# Sequence Changes in a Minibinder Modelled Against a Putative Nitroreductase

## Starting design

The target is a putative NAD(P)H nitroreductase from Bacteroidota, possibly shown here as a single domain. Everything below, structures and outcomes alike, is computed, not measured.

Target sequence: MLFDVIRKRRSVFPAQYNETPIAKEDILKVLEAANWAPSHRKTEPWRFKVMQGETLEKLGLFLSLKYLETDPSPKEFKAKKIIENPKKASAIIAICMQRDPMKSVPEWEEVAAVAMAVQNMWLACTELGVGAYWSSPALVKHMGDFFEMNHEEACLGFFYMGNYDQEIPDAARGSIEDKTVWL

Starting binder sequence: MSGKDKKDTKDLSSDLLELFLKWLENDMTLSEFLDAANELIDEHAKNKKFTKEEEYFVKRINRLFKRFKKRSKDDDDDDDDDDDDDDDDDFDF

In silico complex, binder last:
Amino acid sequence: MLFDVIRKRRSVFPAQYNETPIAKEDILKVLEAANWAPSHRKTEPWRFKVMQGETLEKLGLFLSLKYLETDPSPKEFKAKKIIENPKKASAIIAICMQRDPMKSVPEWEEVAAVAMAVQNMWLACTELGVGAYWSSPALVKHMGDFFEMNHEEACLGFFYMGNYDQEIPDAARGSIEDKTVWL
Amino acid sequence: MSGKDKKDTKDLSSDLLELFLKWLENDMTLSEFLDAANELIDEHAKNKKFTKEEEYFVKRINRLFKRFKKRSKDDDDDDDDDDDDDDDDDFDF
Repeated sequence: MLFDVIRKRRSVFPAQYNETPIAKEDILKVLEAANWAPSHRKTEPWRFKVMQGETLEKLGLFLSLKYLETDPSPKEFKAKKIIENPKKASAIIAICMQRDPMKSVPEWEEVAAVAMAVQNMWLACTELGVGAYWSSPALVKHMGDFFEMNHEEACLGFFYMGNYDQEIPDAARGSIEDKTVWL
Repeated sequence: MSGKDKKDTKDLSSDLLELFLKWLENDMTLSEFLDAANELIDEHAKNKKFTKEEEYFVKRINRLFKRFKKRSKDDDDDDDDDDDDDDDDDFDF
């Protein structure tokens, strides 16, 4: 039921993934879920770039080289962590945002629409039993050096996907009553 | 010549990954990695035009070579992307 899926949704990190690949049809279901997100004036600003297989190794190499290029004091262990992390996933979907060319809504509303699309993706993953995690390292601003991006398109992060075997503990949340005022 | 590598020719990024891992395992220095990477780029360029993806990696290696093969202080401020946090945090939204 919907409310159980919402409550059970958790970040499942790349270190927790097994080696079982995610079927293409499941990735398509996850992307379709994103596409049902609402957007003010129907700008539909989400753009997705699916990376799998060899592309994940190339992504790791690119990010590690970019880290070494741009970091003021690069560390060997961090470069190694960066290169190894994408390979742990079965797929990584780059979360990108296309700013409306007409600028018909404020940009924060388009960021919000992308976030709603990604939350739909996460709920779909939870329903499918697929682990997922949204990473937004500072290096994402360089993704135009890795794949083609349109004018005023930006990468907001990476949606990692992987199968996993372990039970994920339920999350704890503070009371919604502490975050709600009835007027 | 190699008669089997028409279909399975390693691309530049795969070859660079192998070199990079040798550096990470202390099998070569960063200076040696950059020399070997440039040599790899030259070898690949002899036989084909680079794809867009390969050009991305060539640009990264050229930038690294400039940054780390300096022997003079005069070349110390050609970094152009130094305004970000080194944040590798794993946010759970």

The binder is a 93-residue helical minibinder with a long acidic tail. In the starting model, its helices 2 and 4 lie against two target helices. Binder residues F20, F57, I61 and L64 cover a greasy strip around target L61, L65 and L68, and L17 and F20 reach target I83. Charge pairs frame this core: binder E53 with target K58, K52 with E148, and R60 and R63 with E69. Binder R67 hydrogen-bonds to the target backbone from L68 to P72. At the far end, binder F93 sits against target W122 and W134.

Each mutant below is compared with the best design so far, which at first is this one.

## 1. N to S at position 26

The N to S edit at position 26 is predicted to hurt binding, and the best design so far stays as it is. Position 26 lies in the loop after helix 2, where N26 only grazes target E76; S26 grazes K80 instead. The whole pose shifts, and binder D11 and K52 lose their salt bridges with target K58 and E148, while Y56 leaves F146. The lost charge pairs may account for the drop, but the contacts do not show why so small an edit moves the pose.

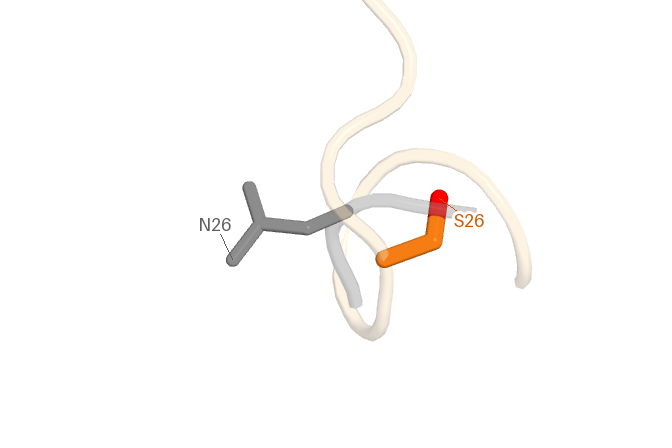
N to S at position 26, with the old side chain gray and the new one orange, the old binder laid onto the new pose; no target residue is close enough to be drawn. Throughout, dashed lines are the polar contacts of just the one model drawn; the text counts only contacts that most of the models share.

## 2. K to L at position 4 and Y to I at position 56

Entry for the mutant with K to L at position 4 and Y to I at position 56. Predicted verdict: a severely impaired binder, which is set aside. K4, in helix 1, has no lasting contact with the target, whereas Y56, in helix 4, rests on target D145 and F146. The mutant's modelled placement is too uncertain for its contacts to be read. Losing the aromatic ring beside F146 may matter, but the two edits are not separated here.

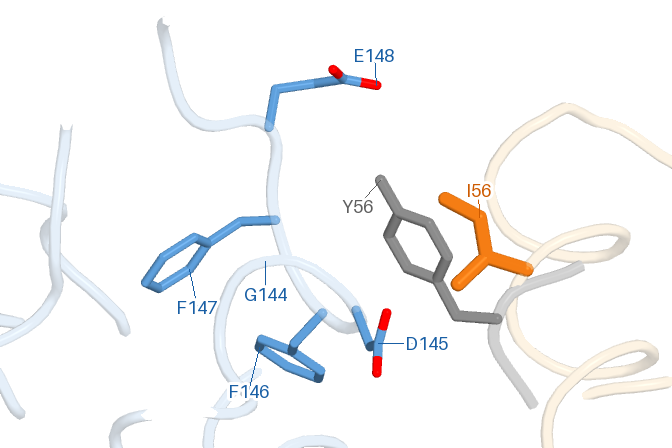
Y to I at position 56, the mutant laid onto the earlier design's pose, near target G144, D145, F146, F147 and E148.

## 3. L to F at position 30 and D to G at position 88

Relative to the best design so far, the mutant with L to F at position 30 and D to G at position 88 is predicted to be the better binder, and it is carried forward. In helix 3, L30 has no steady partner, while F30 lies against target L68. In the tail, D88 grazes target K78 and G88 touches nothing consistently. Binder R60 also settles on K66. The larger nonpolar surface of F30 is a plausible source of the gain, though the edits came together.

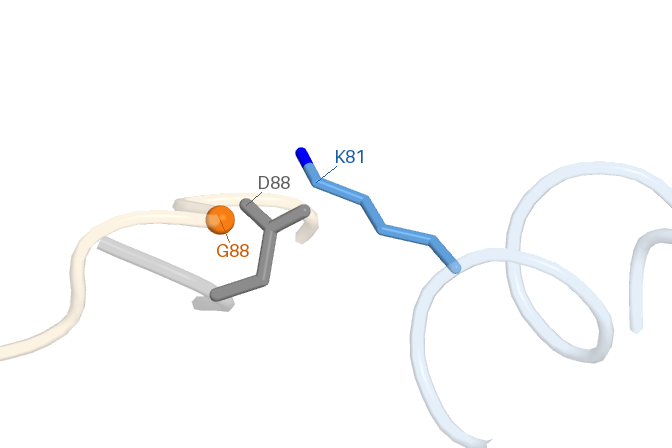
D to G at position 88, the old binder laid onto the new pose, near target K81.

## 4. D to I at position 80

The mutant with D to I at position 80 is predicted to behave as an improved binder and becomes the best design so far. Position 80 opens the tail, just after helix 4. D80 has no steady contact there; I80 nestles against target L68, P74, K75 and E76. Nearby, binder R67 trades its packing on E69 for P74. A nonpolar side chain probably suits L68 and P74 better than a charged one.

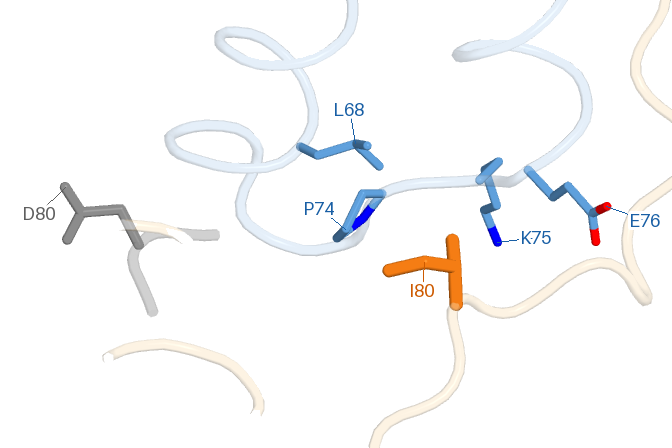
D to I at position 80, the old binder laid onto the new pose, with target L68, P74, K75 and E76.

## 5. F to M at position 20

If F to M were made at position 20, binding to the target would be expected to suffer; the edit is not kept. F20, in helix 2, spans target L61, S64, L65, L68 and I83. M20 holds on to L61, L65 and I83 but gives up S64 and L68. Binder F33 gains contact with L65, apparently without making up the difference. The likely cost is the broad aromatic face that covers this strip.

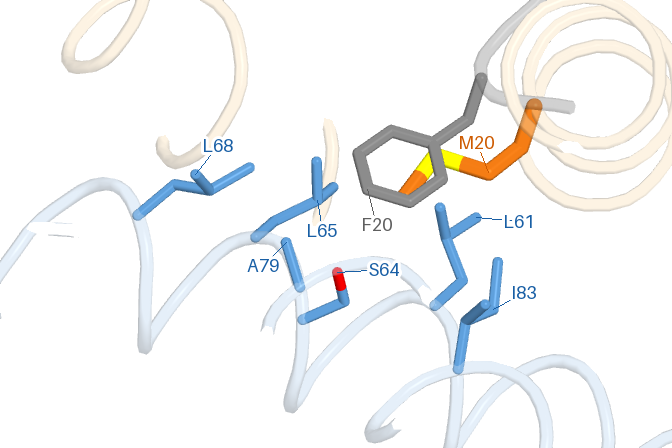
F to M at position 20, with target L61, S64, L65, L68, A79 and I83.

## 6. I to K at position 80 and D to I at position 86

The pair of edits, I to K at position 80 and D to I at position 86, is predicted to hurt binding and is dropped. I80 leans on target L68, P74, K75 and E76; K80 keeps none of these as a steady contact. Further along the tail, D86 skims target K81 and I86 skims K78. Binder F33, R60 and R67 pick up contacts with L65, D145 and E69, but R67 leaves P74. The lost nonpolar packing at position 80 is the likelier cause, though the pair does not prove it.

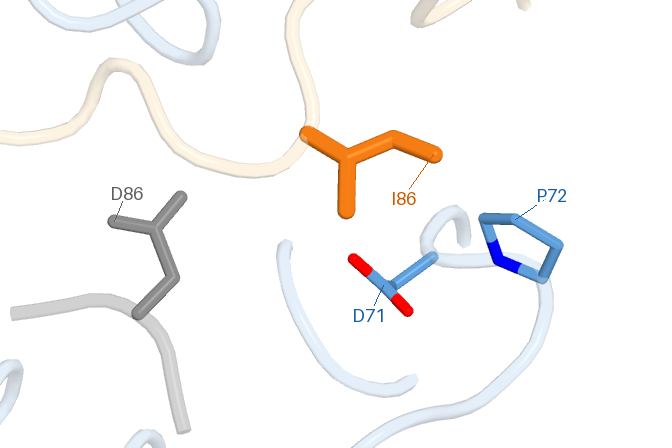
D to I at position 86, the old binder laid onto the new pose, near target D71 and P72.

## 7. D to E at position 79 and F to Y at position 91

Entry for the mutant with D to E at position 79 and F to Y at position 91. Predicted verdict: an equivalent binder, so the best design so far stands. At the end of helix 4, D79 has no steady contact and E79 just brushes target P74. In the tail, F91 skims Y133, S135 and S136, while Y91 forms a hydrogen bond to Y133 through its own backbone. Binder D81 gains packing on K75 as K52 loses E148, so small gains and losses may cancel.

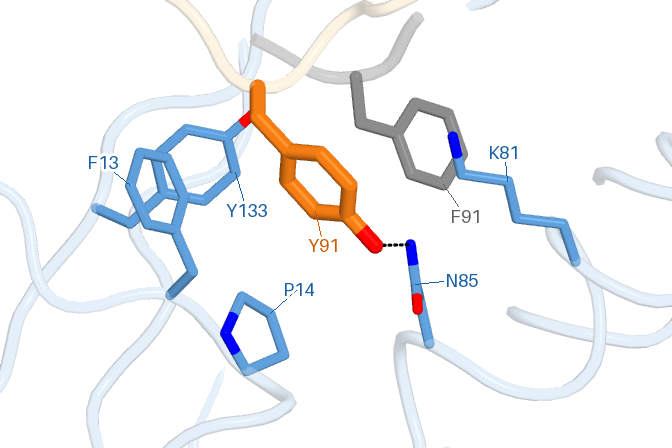
F to Y at position 91, the old binder laid onto the new pose, with target F13, P14, K81, N85 and Y133.

## 8. L to M at position 24 and R to Q at position 63

Relative to the best design so far, the mutant with L to M at position 24 and R to Q at position 63 is predicted to bind about the same, and it is not adopted. In helix 2, L24 and M24 both lie along target K80. In helix 4, R63 packs against E69 and forms a salt bridge with it; Q63 keeps the packing but, being uncharged, loses the salt bridge. That charge pair seems to add little here, unless the other edit hides its loss.

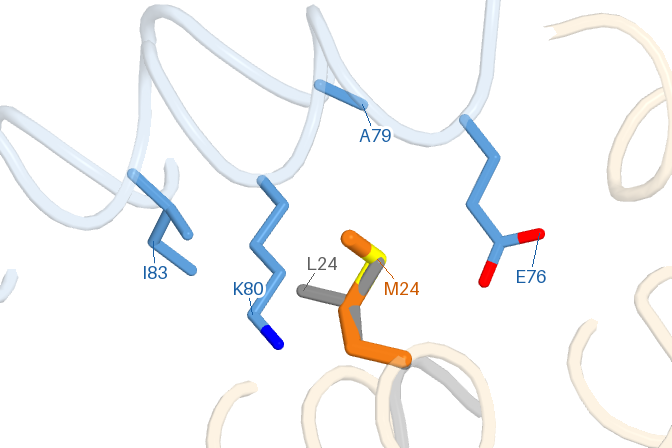
L to M at position 24, with target E76, A79, K80 and I83.

## 9. L to V at position 24 and R to M at position 60

The mutant with L to V at position 24 and R to M at position 60 is predicted to behave as an improved binder and is carried forward. V24 still covers target K80 and adds a hydrogen bond to it from its backbone. R60 packs on F62, L65 and K66, pairs with E69 and D145, and sits near the like charge of K66. M60 keeps the packing without any charge. Binder W23 and N26 gain contacts with K80, and F33 with L65, while L17 leaves I83, K52 leaves E148 and E53 no longer packs on K58. An uncharged side chain may suit position 60 better, but neither edit can be credited alone.

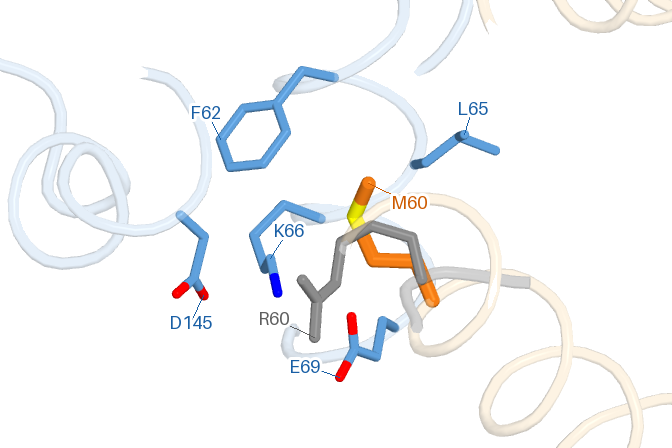
R to M at position 60, with target F62, L65, K66, E69 and D145.

## 10. K to L at position 4

If K to L were made at position 4, binding to the target is predicted to be untouched; the best design so far is retained. Neither K4 nor L4 in helix 1 has a steady target contact, which fits the flat result. It also shifts suspicion for the collapse of the earlier K4 and Y56 double mutant toward the Y56 edit, although that mutant was built on a different background.

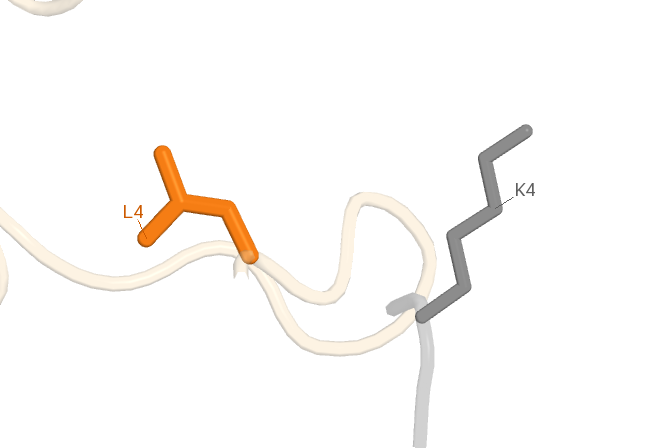
K to L at position 4, the old binder laid onto the new pose; no target residue is close enough to be drawn.

## 11. F to L at position 93

The F to L edit at position 93 is predicted to be neutral for binding, and it is not taken up. This residue ends the tail. F93 and L93 both rest on target W122 and W134, so a nonpolar side chain seems to be enough here, with or without an aromatic ring.

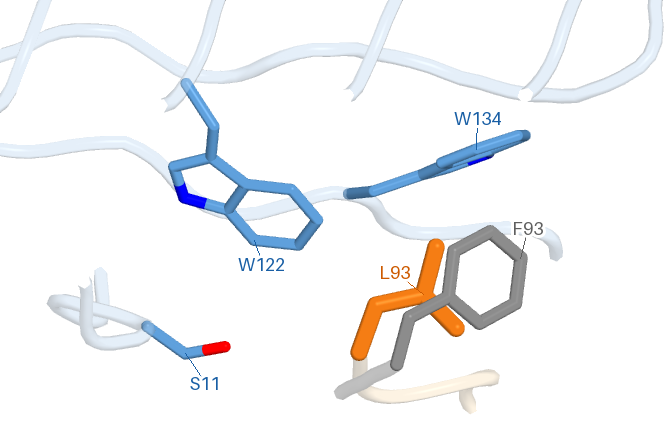
F to L at position 93, with target S11, W122 and W134.

## 12. K to L at position 4 and D to F at position 87

Entry for the mutant with K to L at position 4 and D to F at position 87. Predicted verdict: an equivalent binder, with no change to the best design so far. Position 4 again stays clear of the target. In the tail, D87 packs on target K78 and forms a salt bridge with it, while F87 has no steady contact. Binder D81 also loses its backbone hydrogen bonds with P74 and E76 and its packing on K75. The contacts do not explain why so many losses cost so little.

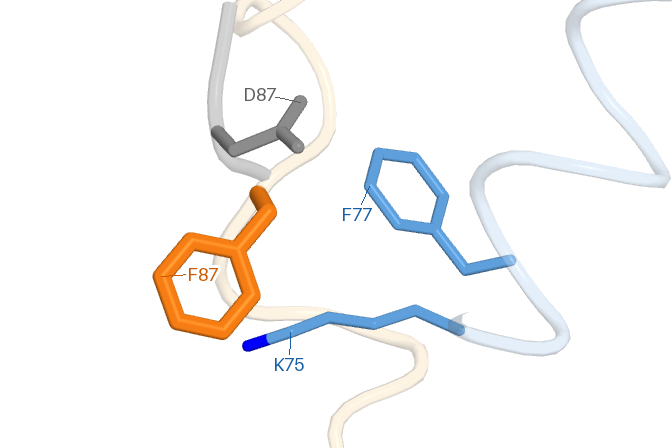
D to F at position 87, the old binder laid onto the new pose, near target K75 and F77.

## 13. K to L at position 4 and L to V at position 17

Relative to the best design so far, the mutant with K to L at position 4 and L to V at position 17 is expected to bind equally well, and it is not adopted. L4 remains without a partner. In helix 2, L17 lies on target E57 and L61; V17 keeps both and also reaches K58. The two side chains are similarly nonpolar, which may be why the swap is tolerated.

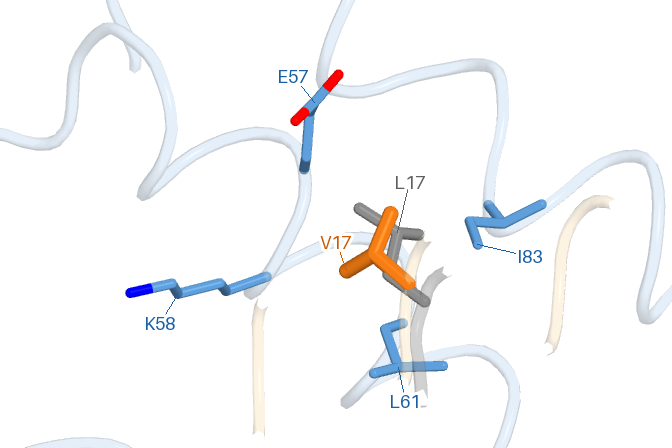
L to V at position 17, with target E57, K58, L61 and I83.

## 14. L to I at position 17 and V to W at position 24

The mutant with L to I at position 17 and V to W at position 24 is predicted to behave as a compromised binder and is rejected. I17 keeps L17's contacts with target E57 and L61. V24 packs on K80 and hydrogen-bonds to it through its backbone; W24 packs on K80 and E84, and its side chain hydrogen-bonds to the backbone of K80. Binder W23 and E53 gain contacts with K80 and K58, but F20 leaves L68 and D89 loses its salt bridge with K78. The bulk of W24 may disturb its neighbors, though the pair leaves this open.

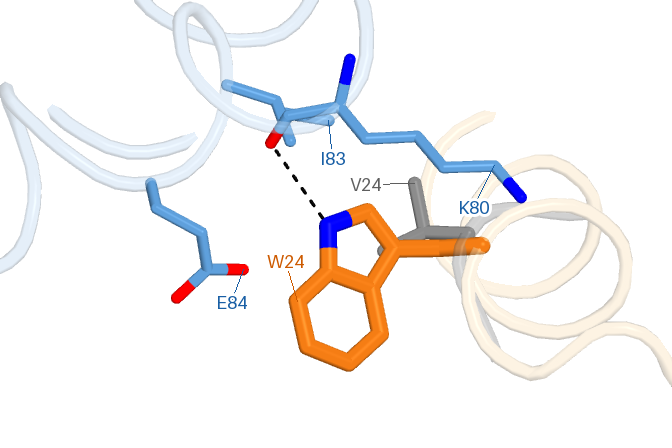
V to W at position 24, with target K80, I83 and E84.

## 15. F to L at position 30 and I to V at position 61

If F to L were made at position 30 and I to V at position 61, binding to the target is predicted to be compromised, so neither is kept. F30 lies on target L68, while L30 only skims E76. In helix 4, I61 packs on L65 and the smaller V61 has no steady contact. In the tail, I80 and D81 lose K75, and D81 also loses its backbone hydrogen bond with P74. Reduced nonpolar cover over L65 and L68 is a reasonable explanation, shared between the two edits.

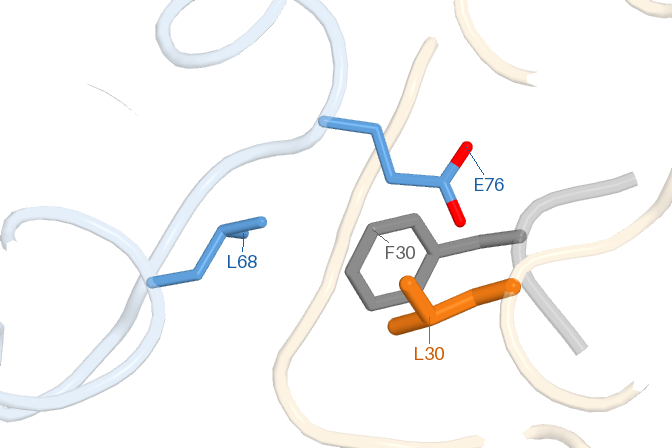
F to L at position 30, with target L68 and E76.

## 16. R to M at position 63 and F to M at position 93

The pair of edits, R to M at position 63 and F to M at position 93, is predicted to be neutral for binding, and the best design so far is unchanged. R63 packs on target E69 and pairs with its charge, but also sits near K66; M63 keeps only the packing. M93 stays on W122 and W134 and adds a backbone hydrogen bond to S11. Binder K52 packs on E148 again. Relief from the like charge of K66 may offset the lost salt bridge.

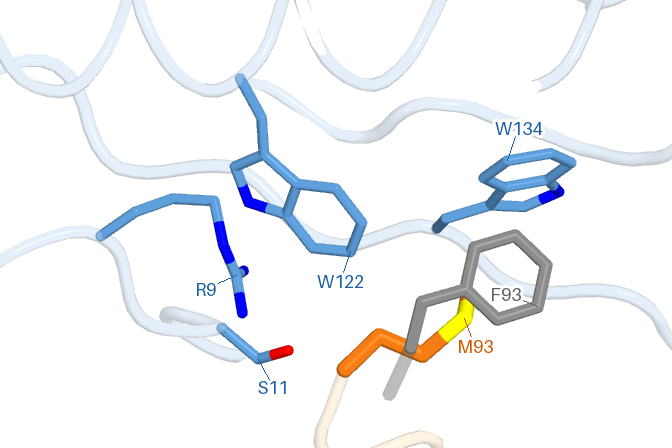
F to M at position 93, with target R9, S11, W122 and W134.

## Final design

The overall best is the mutant with V24 and M60, which also carries F30, I80 and G88 from earlier rounds. It is predicted to bind far better than the starting design, and its modelled interface is confident.

Final binder sequence: MSGKDKKDTKDLSSDLLELFLKWVENDMTFSEFLDAANELIDEHAKNKKFTKEEEYFVKMINRLFKRFKKRSKDDDDDDIDDDDDDDGDDFDF

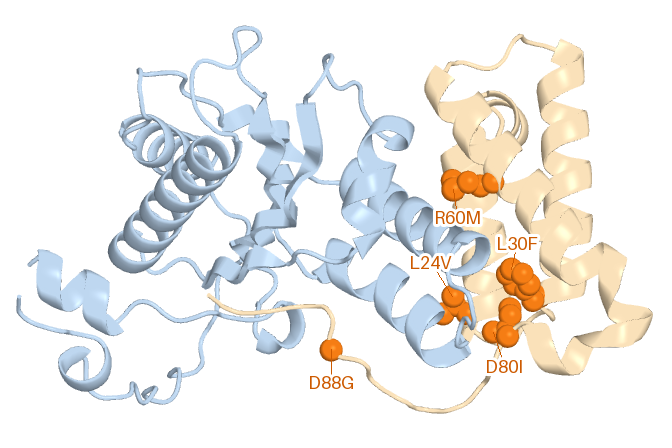
The whole final complex, with the target pale blue, the binder pale orange, and the side chains that differ from the start shown as orange spheres.

## What this target wants from a binder

The predictions favor a nonpolar core over target L61, L65 and L68. F20 is the clearest case, since changing it to M is by itself predicted to weaken the design. F at position 30 is favored over L in both directions, though always alongside another edit. Position 80 wants a nonpolar side chain: I is predicted to improve on D by itself, and K appears in a pair that fares worse. Y56 looks worth keeping, with some doubt because its only test was a double edit.

Around target K80, position 24 accepts L, M or V, while W appears only in a pair predicted to be weaker. At position 60, uncharged M accompanies a predicted gain over R, but V24 arrived with it. The salt bridge from R63 to E69 seems dispensable, since Q and M both appear in neutral pairs. Position 17 tolerates V as well as L, and position 93 accepts F, L or M against the two tryptophans.

The acidic tail faces target lysines K75, K78 and K81, which suits its charge, yet replacing D87 shows no predicted cost. Position 4 is free to vary. The predictions advise against trimming the nonpolar surface over L65 and L68, placing charge at position 80, or assuming that the loop at N26 is silent because it touches so little. A longer list of contacts does not by itself promise a better predicted binder.